Sequence variants of a minibinder against a PaaI family thioesterase

Target, a PaaI family thioesterase from Epsilonproteobacteria: MMRQEELEMEERVDMEDETSDTEFEQVKLATHQSINHTLCGVLLELDVGYAKVALDTVQEMSVDDMGLVHGGFTFGAADFAAMAAINDPNVVLVNSECRFLSPVKVGERIIFEARALTQEGRKRQVHVVGKFEEIKVFEGHFLTVILDAHVLELKLLKEKEQQEKEE

Starting design, an 88-residue minibinder: QTTEQALRAFLRRNPSAEQLAKVKKFLEEARLSTQEQANAQQDLLGALQNLIRAKRAGNRLEQAKFRRNAYAAVRGKDLGEPFIRELQ

The two are predicted to dock like this:
Amino acid sequence: MMRQEELEMEERVDMEDETSDTEFEQVKLATHQSINHTLCGVLLELDVGYAKVALDTVQEMSVDDMGLVHGGFTFGAADFAAMAAINDPNVVLVNSECRFLSPVKVGERIIFEARALTQEGRKRQVHVVGKFEEIKVFEGHFLTVILDAHVLELKLLKEKEQQEKEE
Amino acid sequence: QTTEQALRAFLRRNPSAEQLAKVKKFLEEARLSTQEQANAQQDLLGALQNLIRAKRAGNRLEQAKFRRNAYAAVRGKDLGEPFIRELQ
Repeated sequence: MMRQEELEMEERVDMEDETSDTEFEQVKLATHQSINHTLCGVLLELDVGYAKVALDTVQEMSVDDMGLVHGGFTFGAADFAAMAAINDPNVVLVNSECRFLSPVKVGERIIFEARALTQEGRKRQVHVVGKFEEIKVFEGHFLTVILDAHVLELKLLKEKEQQEKEE
Repeated sequence: QTTEQALRAFLRRNPSAEQLAKVKKFLEEARLSTQEQANAQQDLLGALQNLIRAKRAGNRLEQAKFRRNAYAAVRGKDLGEPFIRELQ
């Protein structure tokens, strides 16, 4: 068995590689990297076809003086979880069908779990459930498409093509 | 003591998968107020998840990789005194 000092030396050598090229790449989120985490939630766990997101509801999300959270923020966090579950730089949401099953009050933490129902092809469907503690507050299906490039690059290209035809 | 210094000290003690999972759960429950902190929290949670998997698999090379990823996630970032205390 290796001595404790030898194990610690091996760990020190490994740590010195931290200042070098990142040949051992971290598996991490490949989309939505600039999302507003305070309004859209924090990714807690990521796997192939799976994501878990926590949304800490805050006063800015309230629609009244009772602290009712606007459903748009619940949907926004659910959508983030769905896009993370696909985890492709060119993913876009095409359609969603969802239900808001229980009201959410400011201060409540909602946990969203997203599971991709398919892992092949360009069209991917994701099932998302959001809960406050054990109470289901949201459930939905998100239909996504993985494009060949960023959606805004494709939009710009189409606009240039249309301008050239009209001139 | 910085978050990165505390994390290095913790991981150098060769914590078990269970000890790593406890720290990960503490970090999951943290409510951090800035975008920069939330991004670091997210990146560190990912690194810890992979480190736990690598430790359970007995894969030393992957463990070293994910320790490096963990340090990078918090370099120059402050995740708060409660988290630093959890690492001690």

The site centred on target strand V42–D47, with H37, T38, D56 and G107–R109 towards one end and an acidic stretch containing F24 towards the other. The binding effects described here are plausible, but structures and outcomes alike were computed rather than measured. Each variant was made from and compared with the baseline, meaning the best design up to that point. Edits always refer to the binder.

For A38→K, the prediction was improved binding, and the edit was kept. In binder helix 3, alanine had touched only target H37, whereas lysine also lay against target T38 and V42. Its long aliphatic stem probably covered surface that a methyl group could not reach.

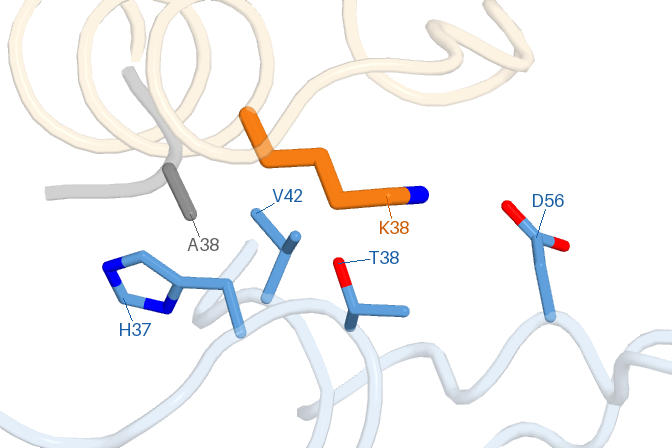
A38→K beside target H37, T38, V42 and D56, with the old side chain gray, the new one orange and target residues blue. These views use one predicted model apiece and draw its polar contacts as dashes; the description keeps to bonds found in a majority of the models.

Following N39→Q in helix 3, the complex showed improved predicted binding, and this edit was also retained. Both amides rested against target H37 and hydrogen-bonded to it, so the extra methylene may have eased the geometry of an existing contact. Elsewhere, binder K38 gained a salt bridge to target D56, and binder R53 a hydrogen bond to the backbone of target E25.

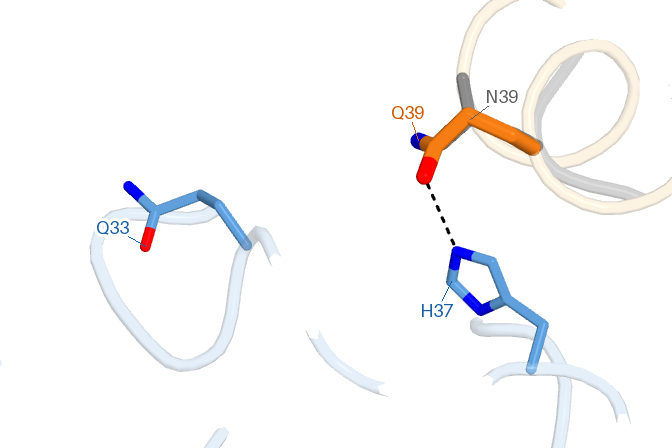
N39→Q beside target Q33 and H37.

The computed effect of K24→Y on binding was strongly negative, and the baseline stood. This helix 2 lysine had only grazed target L44, yet the variant could not be placed reliably on the target. A rigid ring may not fit where a flexible chain did, although the contacts did not establish a cause.

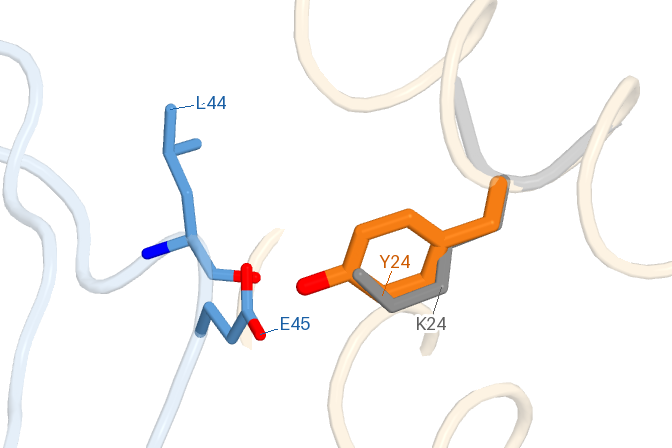
K24→Y superimposed on the baseline pose, near target L44 and E45.

The F66→A variant looked, in the model, like a far worse binder than the baseline and was discarded. From helix 4, the phenylalanine had rested on target F24 and Q26; with alanine, no dependable binding arrangement emerged. The ring apparently helped to seat this end of the binder in that baseline.

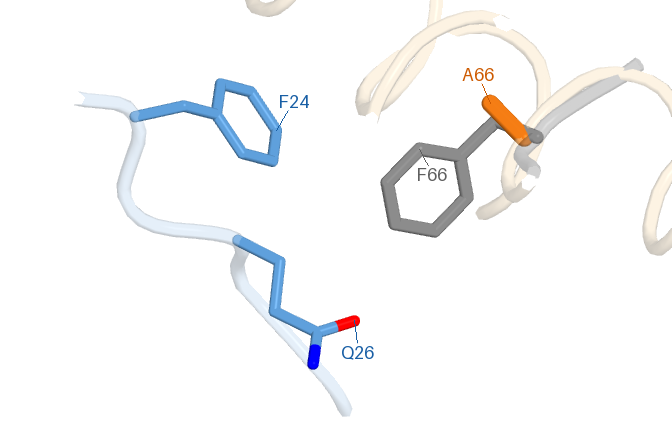
F66→A superimposed on the baseline pose, near target F24 and Q26.

The interface after G46→L was predicted to be more stable, and the variant became the baseline. Glycine had made no persistent target contact, while leucine reached from helix 3 to target L43. Added hydrophobic contact and leucine's greater helix propensity could both have helped, despite the loss of a hydrogen bond from binder N59 to the backbone of target T22.

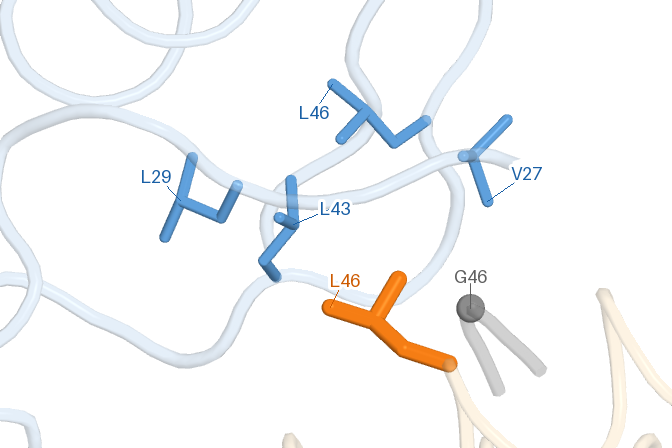
G46→L among target V27, L29, L43 and L46.

Modelling A30→G, N59→S and E62→G together indicated improved binding, and all three were carried forward. Loop residue N59 had only brushed the target, but serine hydrogen-bonded to target D21 and the T22 backbone and sat against T22 and F24. Binder L61 also gained contact with target D21. Glycine at binder position 62 gave up most of the glutamate's contact with target F24, while position 30 kept its backbone hydrogen bond to target R109. Smaller residues and one less negative charge may have let the acidic loop approach, but no single edit could be credited.

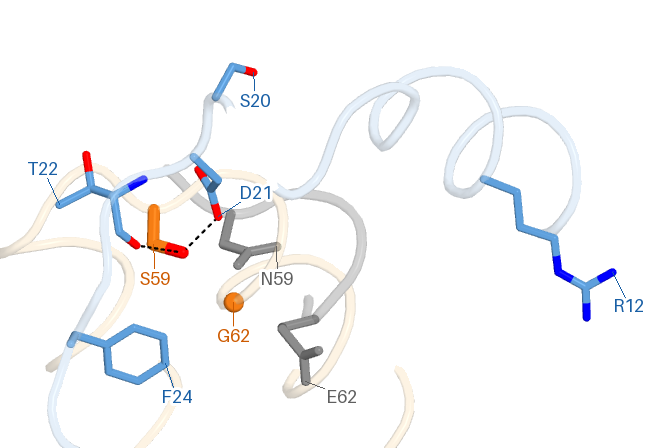
N59→S and E62→G near target R12, S20, D21, T22 and F24.

Following G30→V, the complex showed essentially unchanged predicted binding, so glycine stayed. Valine kept only faint contact with target R109 in place of the loop's backbone hydrogen bond. Binder Q41 also lost contact with target V42, while binder R12 met target M2. The hydrogen bond was evidently dispensable or compensated.

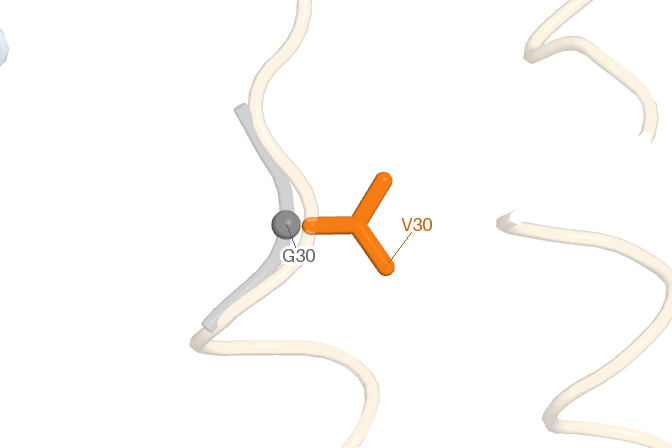
G30→V, with no target residue near enough to be drawn.

The combined effect of R12→K, Q49→M and G62→F on modelled binding was strongly negative, and none was kept. Methionine lay against target V27 and E45 but could not reproduce the glutamine's hydrogen bond to the backbone of target L46. Phenylalanine settled on target D21 and F24 as binder A57 and S59 lost their packing against F24, suggesting competition for space. Position 12 lost only a marginal contact with target L7. The individual costs were not separable.

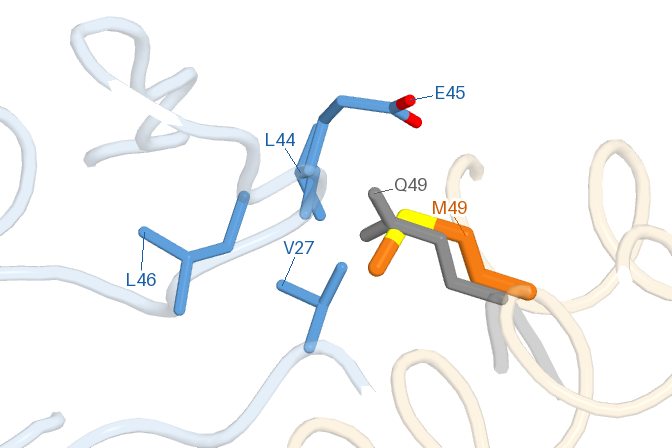
Q49→M beside target V27, L44, E45 and L46.

The variant carrying L32→G, F66→A and P82→A looked like neither a better nor a worse predicted binder than the baseline, and was not adopted. Binder positions 32 and 82 had no lasting target contact before or after. A66 retained just a glancing contact with target Q26, while binder N50 gained a hydrogen bond to that residue and binder R53 switched from the backbone of target E25 to that of L46. F66→A alone had been very costly earlier. The edits adopted since, or the two accompanying it here, may have made the ring less necessary.

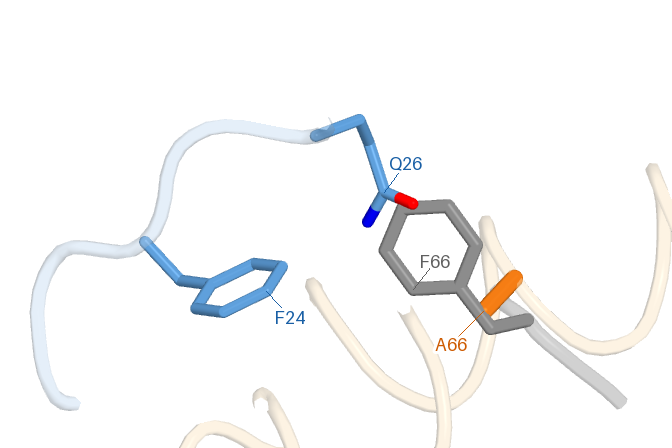
F66→A beside target F24 and Q26.

After Q49→Y, L61→F and R68→L, the interface was expected to be far less stable, and the set was rejected. In the baseline, Q49 had bonded to the backbone of target L46, L61 had nestled among target M15, D17, E18 and D21, and R68 had skimmed target E11 and M15. The variant had no credible placement. Either new ring might have crowded the interface, but the cause remained unresolved.

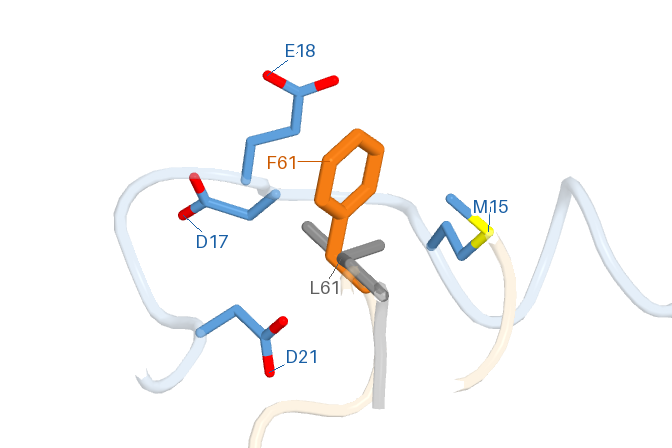
L61→F superimposed on the baseline pose, near target M15, D17, E18 and D21.

For R12→G, S33→E and Q49→N, the model returned severely impaired binding, and the baseline was retained. Asparagine preserved the hydrogen bond to the backbone of target L46, position 33 still grazed target T38, and position 12 lost its faint contact with target L7. These small changes explained little. The shorter amide may have shifted the binder, since its K24 and Q41 lost contacts with the target strand while helix 4 gained others with target L7, E10 and D14. Glycine could also have weakened helix 1.

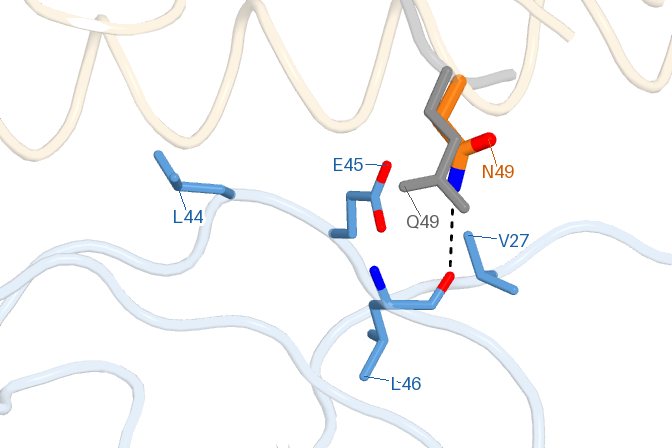
Q49→N beside target V27, L44, E45 and L46.

Following E28→V, E29→M and Q42→R, the complex showed greatly impaired predicted binding, and the edits were dropped. Binder E28 had leaned on target L44 and made a backbone hydrogen bond to target R109, which binder E29 scarcely reached. Binder Q42 had contacted target L43 and bonded to its backbone. No trustworthy complex was obtained for the variant, so disruption of these strand contacts was only a likely explanation.

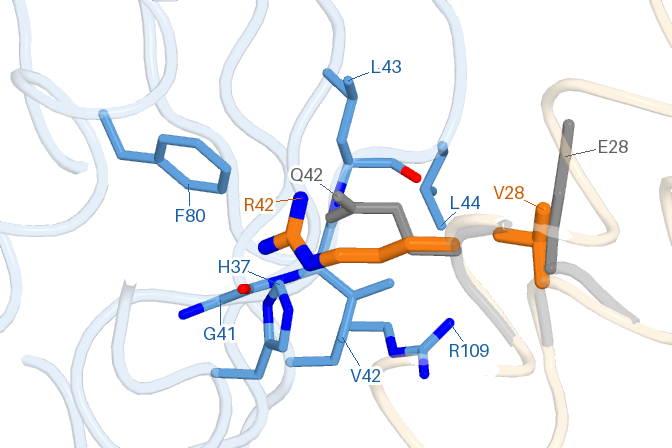
E28→V and Q42→R superimposed on the baseline pose, near target H37, G41, V42, L43, L44, F80 and R109.

The predicted effect of L45→V on binding was negative, and leucine remained. Both residues touched target L44, but the variant lost the hydrogen bond from binder K24 to that residue's backbone. Valine, shorter and β-branched, probably filled the space less well and was less suited to helix 3.

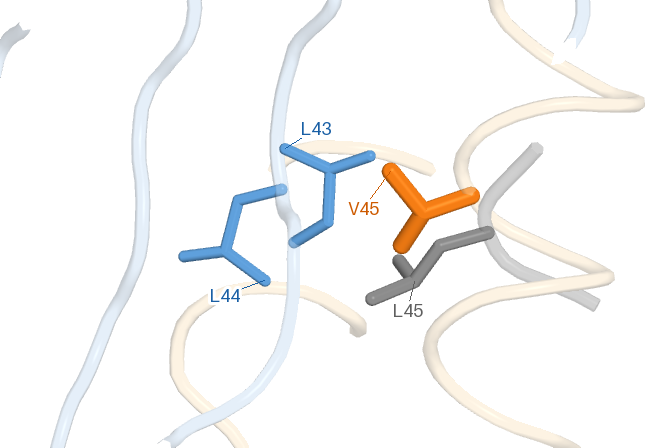
L45→V beside target L43 and L44.

With E29→D, R31→D and Q41→F, the modelled variant looked like a much worse binder than the baseline and was set aside. Loop residue R31 had formed a salt bridge with target D56 and a hydrogen bond to the backbone of target G107. Aspartate made neither, and F41 lost the glutamine's contact with target V42, while position 29 stayed marginal to target R109. Charge reversal near target D56 was a plausible cause, though it was not tested alone.

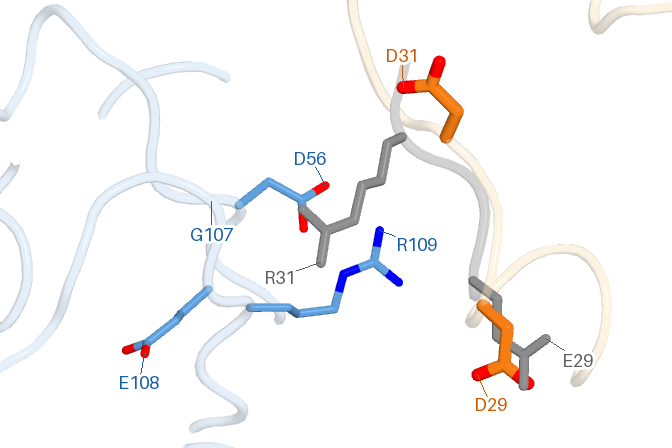
R31→D and E29→D near target D56, G107, E108 and R109.

The interface after R68→V was computed to be about as stable as before, and the edit was not taken up. The arginine in helix 4 had lightly touched target E11 and M15, and valine made no sustained contact. This position seemed peripheral, which hinted that R68→L had not been the main liability in its earlier combination.

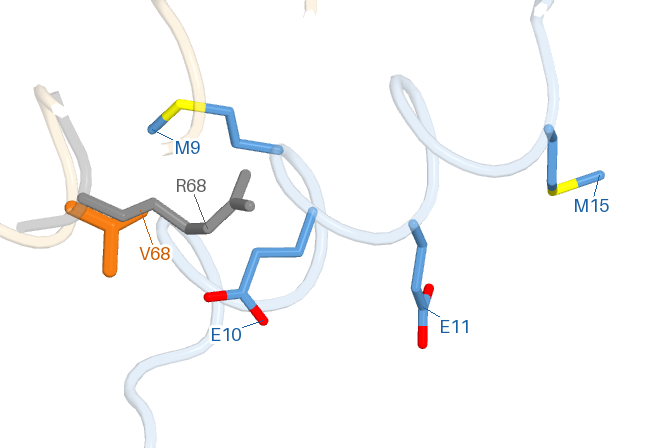
R68→V near target M9, E10, E11 and M15.

The prediction for K38→E was impaired binding, so lysine was kept. Glutamate preserved the contacts with target H37, T38 and V42 and even added hydrogen bonds to T38. Its negative charge near target D56, or the cost of stripping water from a carboxylate, may have outweighed those bonds.

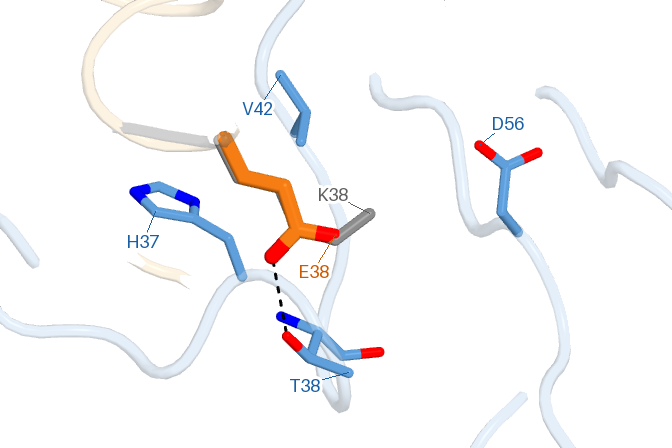
K38→E beside target H37, T38, V42 and D56.

Following N50→R in helix 3, the complex showed weaker modelled binding, and the baseline was unchanged. Asparagine had rested on target Q26 and bonded to the backbone of target V27. Arginine touched V27 but bonded instead to the backbone of target L46 and formed a salt bridge with target D47. Binder R53 and K65 lost their hydrogen bonds to target E25 and Q26, respectively, suggesting that the new strand contacts did not repay a looser hold on the loop.

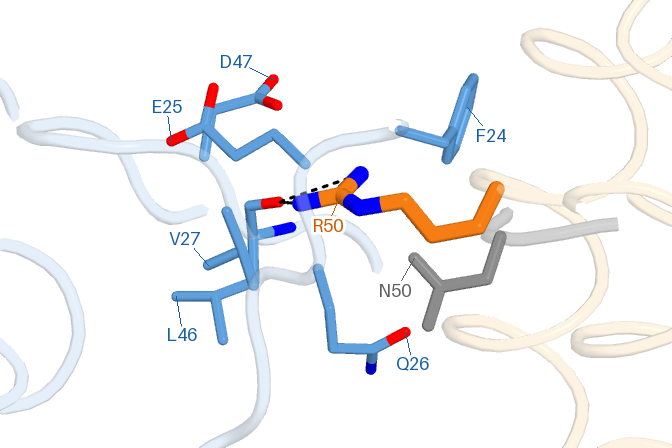
N50→R among target F24, E25, Q26, V27, L46 and D47.

The best design overall carried A30→G, A38→K, N39→Q, G46→L, N59→S and E62→G. Its interface was modelled with confidence, and its predicted binding was far better than that of the start.

Final design: QTTEQALRAFLRRNPSAEQLAKVKKFLEEGRLSTQEQKQAQQDLLLALQNLIRAKRAGSRLGQAKFRRNAYAAVRGKDLGEPFIRELQ

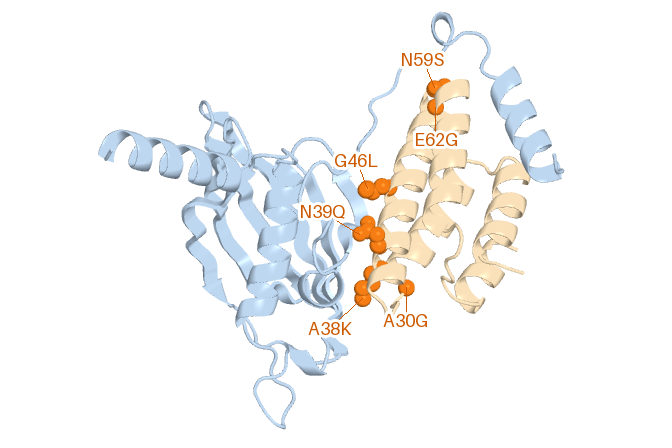
The final complex, with the target pale blue, the binder pale orange and side chains that differ from the start shown as orange spheres.

The predictions favoured a binder whose helix 3 followed the target strand, with leucines at 45 and 46 against target L44 and L43, and glutamines at 42 and 49 bonding to the strand backbone. Around target H37, they preferred lysine to alanine or glutamate at binder position 38, and glutamine to asparagine at 39. Binder R31 and R53 supplied positive partners for target D56 and D47. The target's acidic loop was best served by binder N50 and by small residues at 59 and 62, assessed only jointly with G30. Binder L61 and F66 added nonpolar contact there, although the need for F66 depended on the surrounding sequence.

Binder positions 30 and 68 tolerated valine. The predictions disfavoured tyrosine at 24, an acid at 38, valine at 45 and arginine at 50, as well as every combination that replaced R31, Q42 or Q49. Extra hydrogen bonds or salt bridges did not by themselves ensure better predicted binding.